A tryptophan on one helix of a Pseudomonadota nucleotidyltransferase is the landmark of this site, with a hydrophobic patch beside it and charged residues around the edge. The binder is an 84-residue minibinder. All structures and outcomes here are model predictions, so experiments might tell a different story.

Target: MSQEKIDRIDLQFEHFQKALARLQEALAEPESSFLRDSIIKRFEVSFEMAWKTMFRYLTNKGERMAPKAWDVIPVAFESLLIADAGLWDKMRNFRNDTSHEYNELRAIELAAYIRSHAEPAFKAFQSEMLKRL

Starting binder: SRAEIEQARRDYEEKMRILRGLNDAEFDAFVRRFRRDHDDPDADTTDPYAGLSPAEAERLRRYLRLYYAAVLYGQFEKRVEAAL

In silico complex, binder last:
């Protein structure tokens, strides 16, 4: 593994870790409609940084796929970077939902899902990457 | 309930039977249709095999087959949990 490619993976992973920390800060605050919007946005950034980290790591390991969450996440699942394929597929779809249909009930549902499922999944991915880097 | 769990199992088994019965061309068509149906503005370029050699595409198809099977299983598990 060339040092140049290692540096790119480390940089992208640092971006992910910063995004996750910002999400965790928002989740630590009392719930409100303003905070829910912040939680959802920080989830979107964390999700994007997560699959981009996967992409750089996996292509460095010789895997080939389009640089899209649609293709990166399946390869990451098979490489054991992540568990629970259903969860990660749902997270990918939630990001699309926040772009097309948004209302208060949906925002409450998304924020609850992020707190209960997405944030723990990001933490598990973080832990797995730390073991590999 | 037990009845809800058995229905979830039957649904899962049928979906898995269909998915595993797809040949490569049928599976590729399923992937393109699935992604188009869940489309966003950035999804027009959802051909997973674009720019890949035949060997790379075959490897990726194997990953996609296993991934979508795992997605179906996860959906089944969630239904069982909800029925308890």
């Amino acid at each position: 593994m060339s040092q140049e490619k290692i540096d790119r993976i480390d940089l992208q992973f640092e971006h992910f870790q910063k995004a996750l920390a910002r999400l965790q800060e928002a989740l630590a605050e009392p719930e409100s409609s303003f905070l829910r919007d912040s939680i959802i946005k920080r989830f979107e950034v964390s999700f994007e940084m997560a699959w981009k980290t996967m992409f750089r790591y996996l292509t460095n390991k010789g895997e080939r796929m389009a640089p899209k969450a649609w293709d990166v996440i399946p390869v990451a699942f098979e490489s054991l970077l992540i568990a629970d394929a259903g969860l990660w597929d749902k997270m990918r779809n939630f990001r699309n939902d926040t772009s097309h249909e948004y209302n208060e009930l949906r925002a409450i549902e998304l924020a609850a899902y992020i707190r209960s499922h997405a944030e723990p999944a990001f933490k598990a991915f973080q832990s797995e990457m730390l073991k590999r880097l | 309930s037990r009845a809800e769990i058995e229905q979830a199992r039957r649904d899962y088994e049928e979906k898995m039977r269909i998915l595993r019965g797809l040949n490569d061309a049928e599976f590729d068509a399923f992937v393109r249709r699935f992604r188009r149906d869940h489309d966003d503005p950035d999804a027009d370029t959802t051909d997973p095999y674009a720019g890949l050699s035949p060997a790379e595409a075959e490897r990726l198809r194997r990953y996609l087959r296993l991934y979508y099977a795992a997605v179906l299983y996860g959906q089944f598990e969630k239904r069982v949990e909800a029925a308890l």

That tryptophan is the target's W70, and the binder's second helix rests against it. The third helix covers the target's I73, P74, V75, F77 and A85. Each variant is made from and compared with the reference, meaning the best design so far, and its mutations carry forward only if it becomes the new reference.

Problem: In binder helix 3, Y67 lies against target I73, P74, F77 and A85, while Y68 grazes target W70. Determine whether Y67H/Y68F retains, exceeds or falls short of the starting design's predicted binding.

Solution: It falls far short, and no reliable bound arrangement is predicted. The smaller, more polar histidine probably covers the hydrophobic patch poorly, although the mutations are not tested separately.

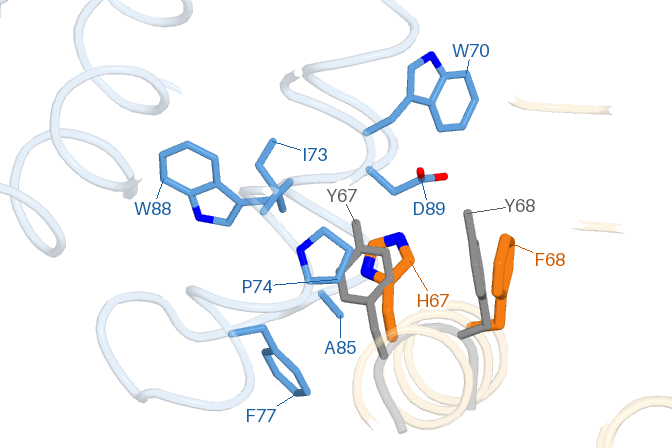
Y67H/Y68F overlaid on the reference pose near target W70, P74 and F77, with old side chains gray, new ones orange and target residues blue. Here and below, any dashes link polar atoms that lie close in one sampled model; only those that persist from model to model count as bonds in the text.

Problem: Binder R35, in helix 2, rests on target W70, hydrogen bonds to its backbone and forms a salt bridge with target D71. Binder loop residue D39 brushes target H100. Is R35I/D39Q expected to increase affinity?

Solution: No; a large decrease is expected, with no convincing placement of the binder. Isoleucine cannot reproduce arginine's charge pairing or side-chain hydrogen bond, a plausible cause.

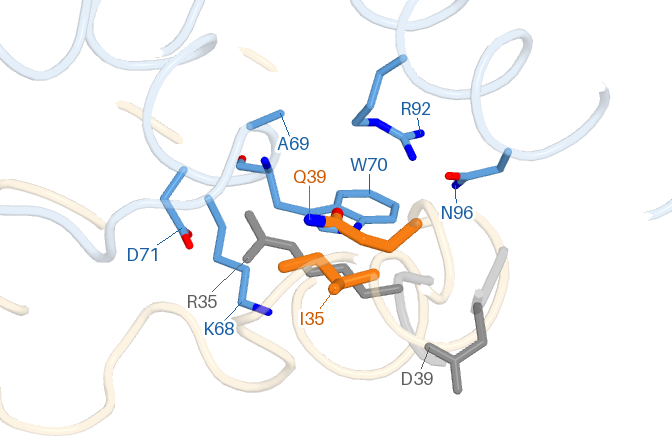
R35I/D39Q overlaid on the reference pose near target W70 and D71.

Problem: Binder loop residue D40 only skims target H100, and E56 in helix 3 leans on target R64. Could D40L/E56V give a tighter hold?

Solution: No, the predicted hold is much looser, and the binder's position becomes uncertain. Removing these acids may cost attraction to a target edge bearing R64 and K68.

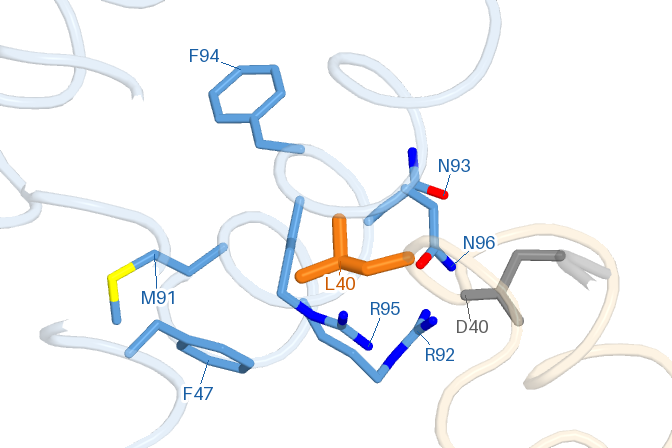
D40L overlaid on the reference pose near target R92, N93 and N96.

Problem: Binder Y63, in helix 3, hydrogen bonds to target E63 and sits against target E63, V75 and E78. Binder loop residue D42 makes no lasting contact. What is the net effect of D42E/Y63A on binding?

Solution: A large predicted gain, making this the reference. A63 still meets target V75 and E78, while E42 has no steady partner. Binder D40 and R62 gain salt bridges to target K68 and E78 respectively, and binder Y67 hydrogen bonds to the backbone of target D89. Removing the bulky ring may let the helix settle better, though neither mutation is isolated.

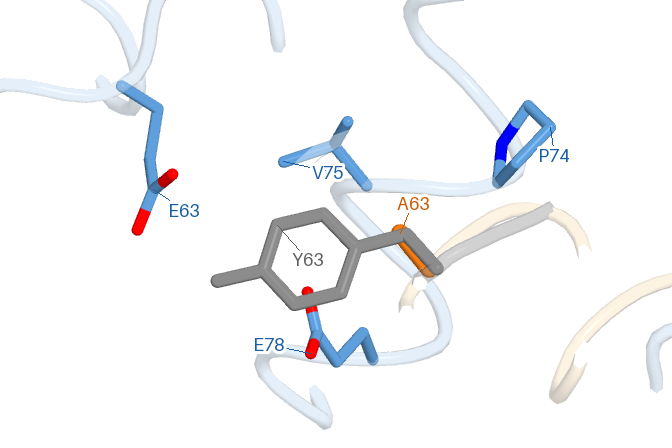
Y63A beside target E63, P74, V75 and E78.

Problem: Binder A63 touches target V75 and E78, while Y67 covers the hydrophobic patch and bonds to target D89. Does A63T/Y67R retain, exceed or fall short of the reference's predicted binding?

Solution: It falls far short, yielding no trustworthy modelled complex. Replacing an aromatic ring with a flexible, charged side chain probably suits the patch badly.

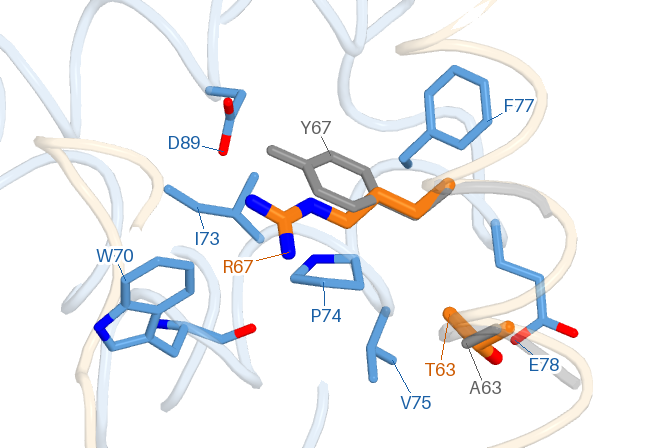
A63T/Y67R overlaid on the reference pose near target P74, V75, F77 and E78.

Problem: Binder loop residue L52 rests on target R64, and A63 on target V75 and E78. Is L52S/A63L expected to raise affinity?

Solution: No; a large drop is expected. S52 loses touch with R64. L63 adds target P74 and binder H38 meets target W70, but the salt bridges from binder D40 and R62 disappear, as does binder L66's contact with target E78. Leucine may prop the helix away, with serine weakening the loop's support.

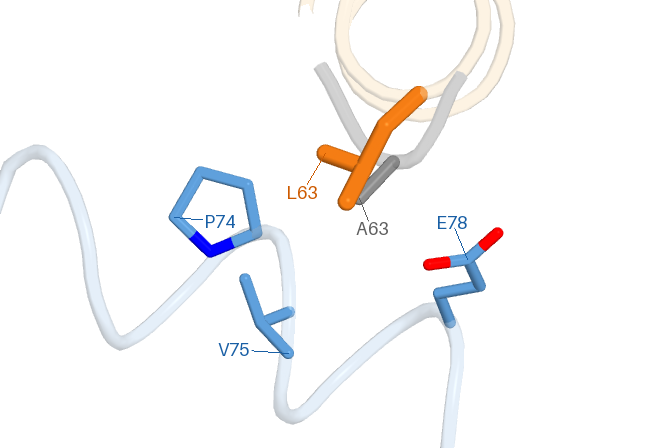
A63L against target P74, V75 and E78.

Problem: Binder Y67 occupies the hydrophobic patch, and V71, a turn along helix 3, contacts target A85 and D89. Could Y67R/V71N tighten the hold?

Solution: No, a far looser hold is predicted, without a dependable binding geometry. Both mutations put strongly polar groups where the target seems to prefer nonpolar surface.

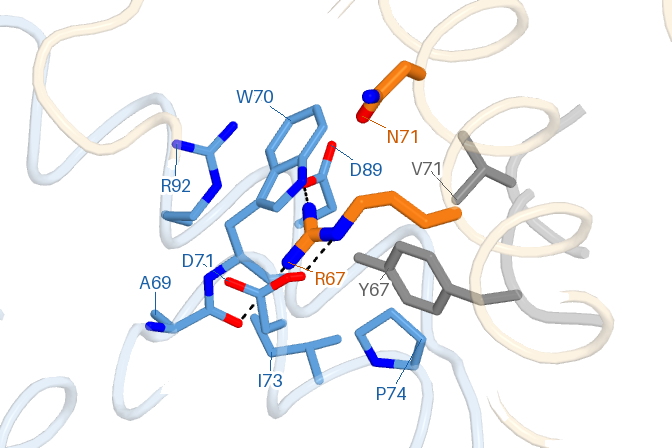
Y67R/V71N with target W70, I73, P74 and D89.

Problem: Binder E56 lies against target R64, and A63 against target V75 and E78. What is the net effect of E56D/A63F?

Solution: A large loss in computed binding. D56 keeps R64, F63 additionally reaches target E63, and binder H38 and A43 meet target W70. However, the binder's D40 and R62 salt bridges and Y67's hydrogen bond are lost. A ring at position 63 seems to undo the fit seen with alanine.

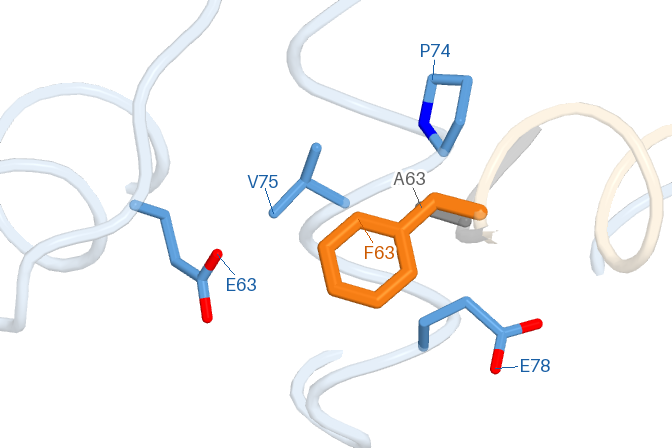
A63F beside target E63, P74, V75 and E78.

Problem: In binder helix 3, E56 contacts target R64 and K78 just reaches target H117. Determine how E56W/K78Y compares with the reference.

Solution: Its predicted binding falls short. W56 spreads over target G62, E63 and R64, Y78 grazes target K90, and binder L60 meets target D71. Binder D40 loses its bridge to target K68, so the added packing may not repay the lost charge attraction.

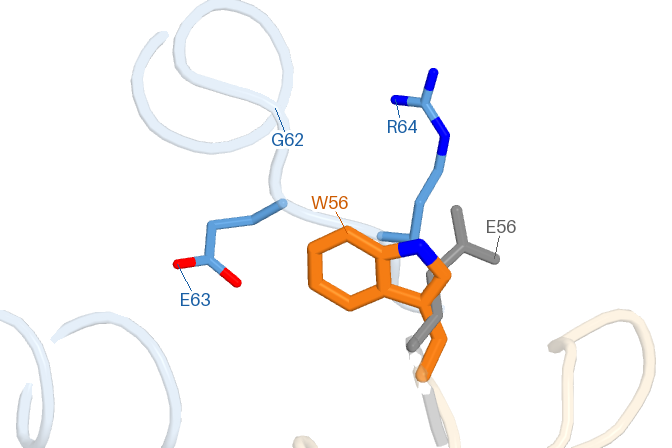
E56W alongside target G62, E63 and R64.

Problem: In binder helix 3, A63 sits on target V75 and E78, and A70 on target F77. Should A63R/A70F be expected to increase affinity?

Solution: No; a steep decrease is expected. R63 forms salt bridges with target E63 and E78, and F70 stays on F77. Yet the binder's D40 and R62 bridges vanish, along with L66's contact with target E78. Matching charges apparently cannot make up for the extra bulk.

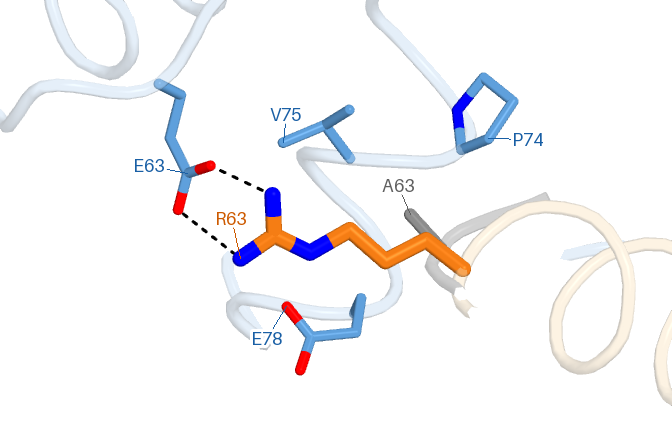
A63R among target E63, P74, V75 and E78.

Problem: Binder H38, in helix 2, lightly touches target W70 and R92, and loop residue T46 skims target K68. Could H38Y/T46V strengthen the binder's grip?

Solution: No, the modelled grip is looser. Y38 lies against target W70 and N93 and hydrogen bonds to target D89, while V46 meets K68. Binder A43 also reaches W70, and binder D40 trades its K68 salt bridge for a hydrogen bond to target N96. That trade may hurt, but the contacts do not clearly explain the loss.

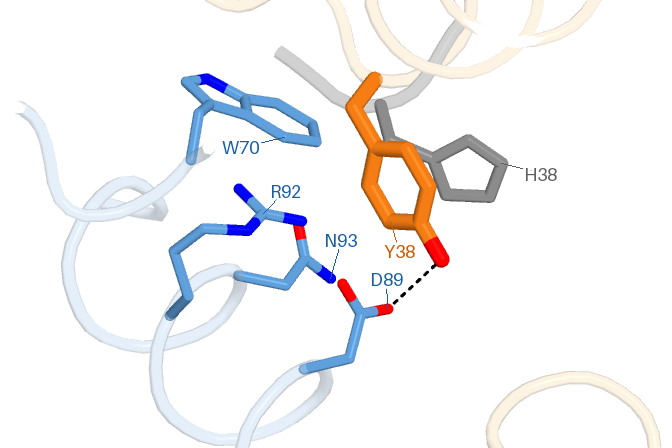
H38Y near target W70, D89, R92 and N93.

Problem: Binder A63 adjoins target V75 and E78, and Y67 spans the hydrophobic patch. What does A63E/Y67K do to binding overall?

Solution: A large net loss is predicted, and no credible docking emerges. Glutamate may be repelled by target E63 and E78, while lysine lacks a broad face to cover the patch.

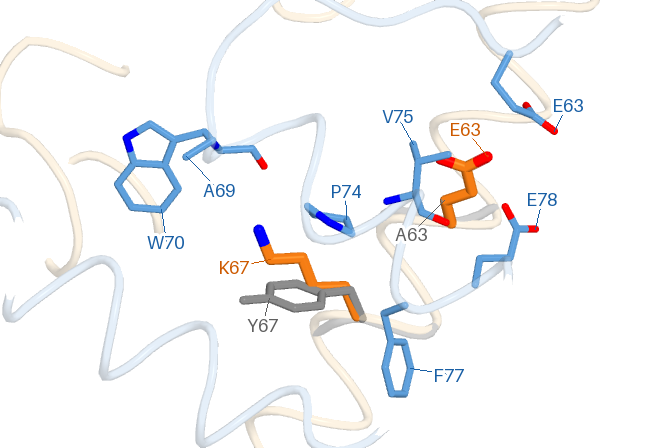
A63E/Y67K overlaid on the reference pose near target E63, P74, F77 and E78.

Problem: In binder helix 2, F34 presses on target W70 and D89, while H38 brushes target W70 and R92. Does F34Y/H38Y retain, exceed or fall short of the reference's predicted binding?

Solution: It roughly retains it. Y34 and Y38 hydrogen bond to target D89 and N93 respectively, and binder Y67 gains packing and hydrogen bonding with D89. Losing the bridge from binder D40 to target K68 may offset these additions.

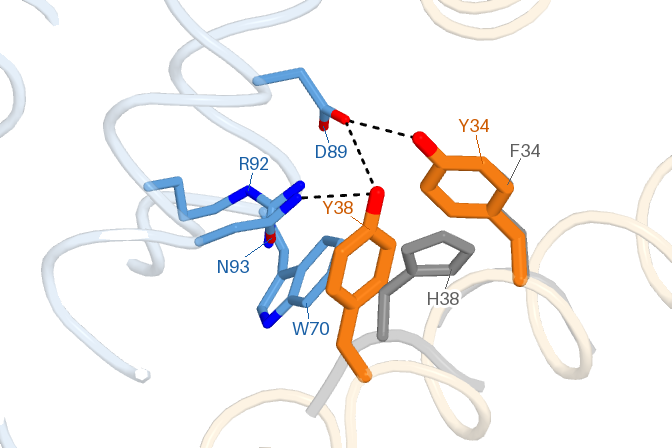
F34Y/H38Y beside target W70, D89, R92 and N93.

Problem: Binder F34 contacts target W70 and D89, and T46 hardly reaches target K68. Is F34I/T46Q expected to improve affinity?

Solution: No; little change is expected. I34 keeps W70 but loses D89, and Q46 remains marginal. Binder H38 engages target W70 and N93, while binder D40 loses its salt bridge. An aromatic ring therefore seems dispensable at position 34.

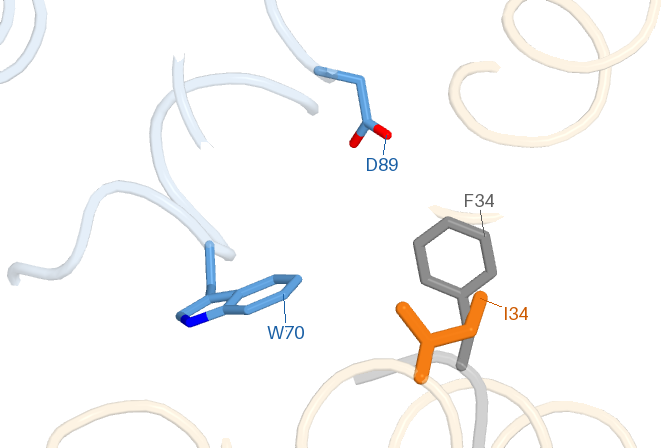
F34I next to target W70 and D89.

Problem: Binder F34 rests on target W70 and D89, and loop residue D39 grazes target N93. Could F34Y/D39G give a tighter hold?

Solution: Yes, a tighter hold is predicted, and this becomes the reference. Y34 keeps its packing and hydrogen bonds to D89, which binder Y67 also gains as a packing and hydrogen-bonding partner. G39 only brushes target W70 and N96. Since F34Y brings no net gain alongside H38Y, glycine may contribute, perhaps by letting the loop bend more freely.

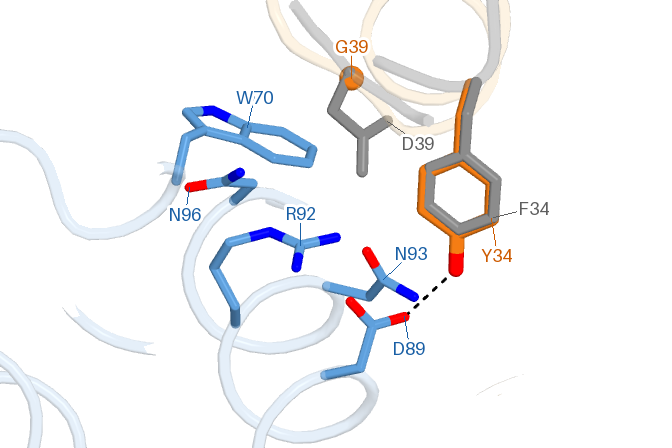
F34Y/D39G with target W70, D89, N93 and N96.

Problem: Binder A63 meets target V75 and E78, while Y67 engages both the hydrophobic patch and target D89. What is the net effect of A63R/Y67R?

Solution: A heavy loss in predicted binding, with no well-defined complex. The arginines probably crowd position 63 and bring charge onto nonpolar surface at 67.

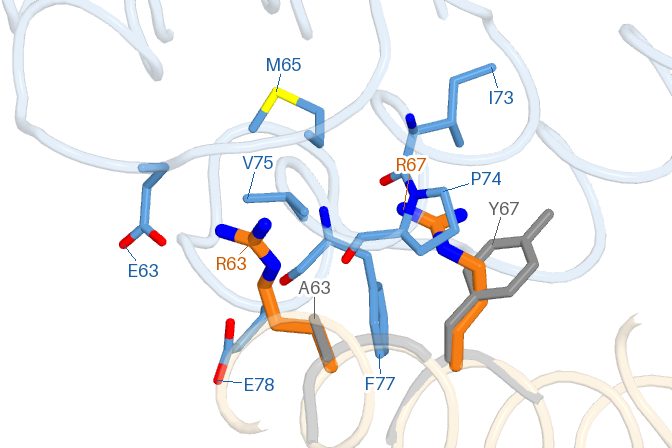
A63R/Y67R overlaid on the reference pose near target E63, P74, F77 and E78.

Problem: Binder K15, in helix 1, has no stable target contact, whereas Y67 covers the patch and hydrogen bonds to target D89. Determine where K15Q/Y67F stands against the reference.

Solution: It retains about the same predicted binding. Q15 stays unengaged, and F67 keeps the packing on target I73, P74, F77, A85 and D89 without the hydrogen bond. The ring appears to matter more than its hydroxyl.

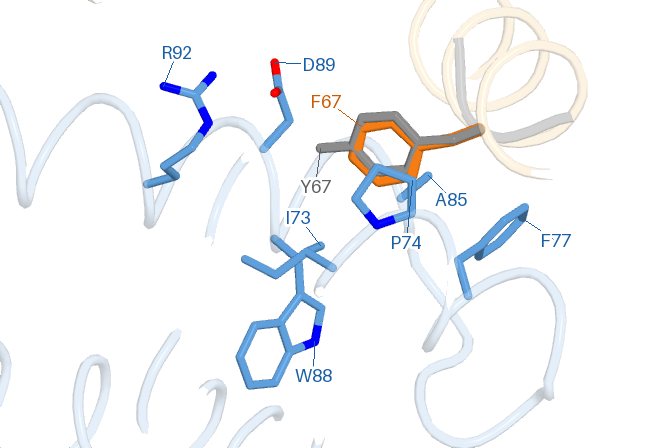
Y67F against target I73, P74, F77, A85 and D89.

Problem: Binder H38 now leans on target N93, and Y67 on the patch and target D89. Is H38N/Y67F expected to increase affinity?

Solution: No; essentially no change is expected. N38 preserves the N93 contact and F67 the ring's packing, again suggesting that the hydroxyl is optional.

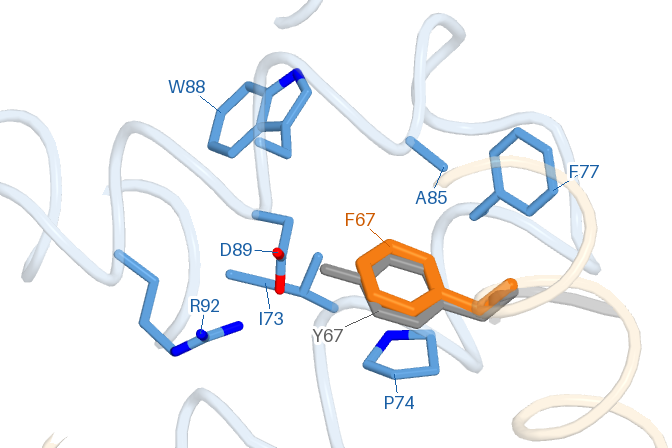
Y67F, from H38N/Y67F, beside target I73, P74, F77 and D89.

The best design overall carries F34Y/D39G/D42E/Y63A. Its interface is modelled with confidence, and its predicted binding is far better than the starting binder's.

Final binder: SRAEIEQARRDYEEKMRILRGLNDAEFDAFVRRYRRDHGDPEADTTDPYAGLSPAEAERLRRALRLYYAAVLYGQFEKRVEAAL

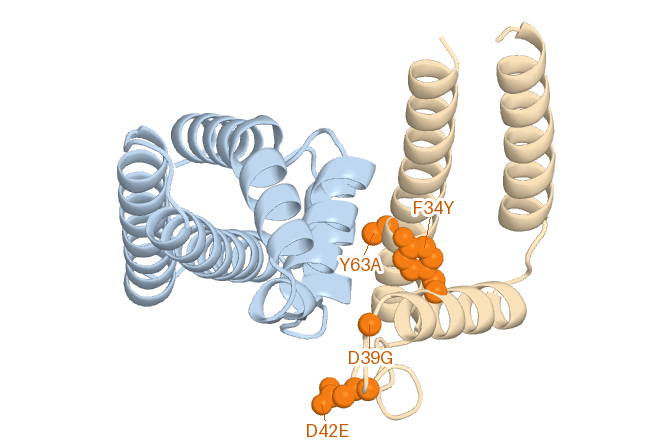
The final complex, with the target pale blue, the binder pale orange and side chains that differ from the start as orange spheres.

Against this target, the predictions favor tyrosine or phenylalanine at binder position 67, covering target I73, P74, F77 and A85, with binder L64, A70 and V71 packed around it. Every variant with histidine, lysine or arginine there fares far worse. At position 63 they favor a small side chain, alanine, facing target V75 and E78. Larger residues consistently accompany much weaker predicted binding, though always alongside another mutation.

Around target W70, the favored design keeps binder R35, paired with target D71, and a side chain with a nonpolar surface at 34, best as a tyrosine bonding to target D89 together with glycine at 39. At the rim, binder L52 and E56 rest on target R64, binder R62 pairs with target E78, and a loop acid pairs with target K68 (D40 earlier, E42 in the final design). The predictions favor preserving these charge pairs and avoiding bulk that adds local contacts at their expense.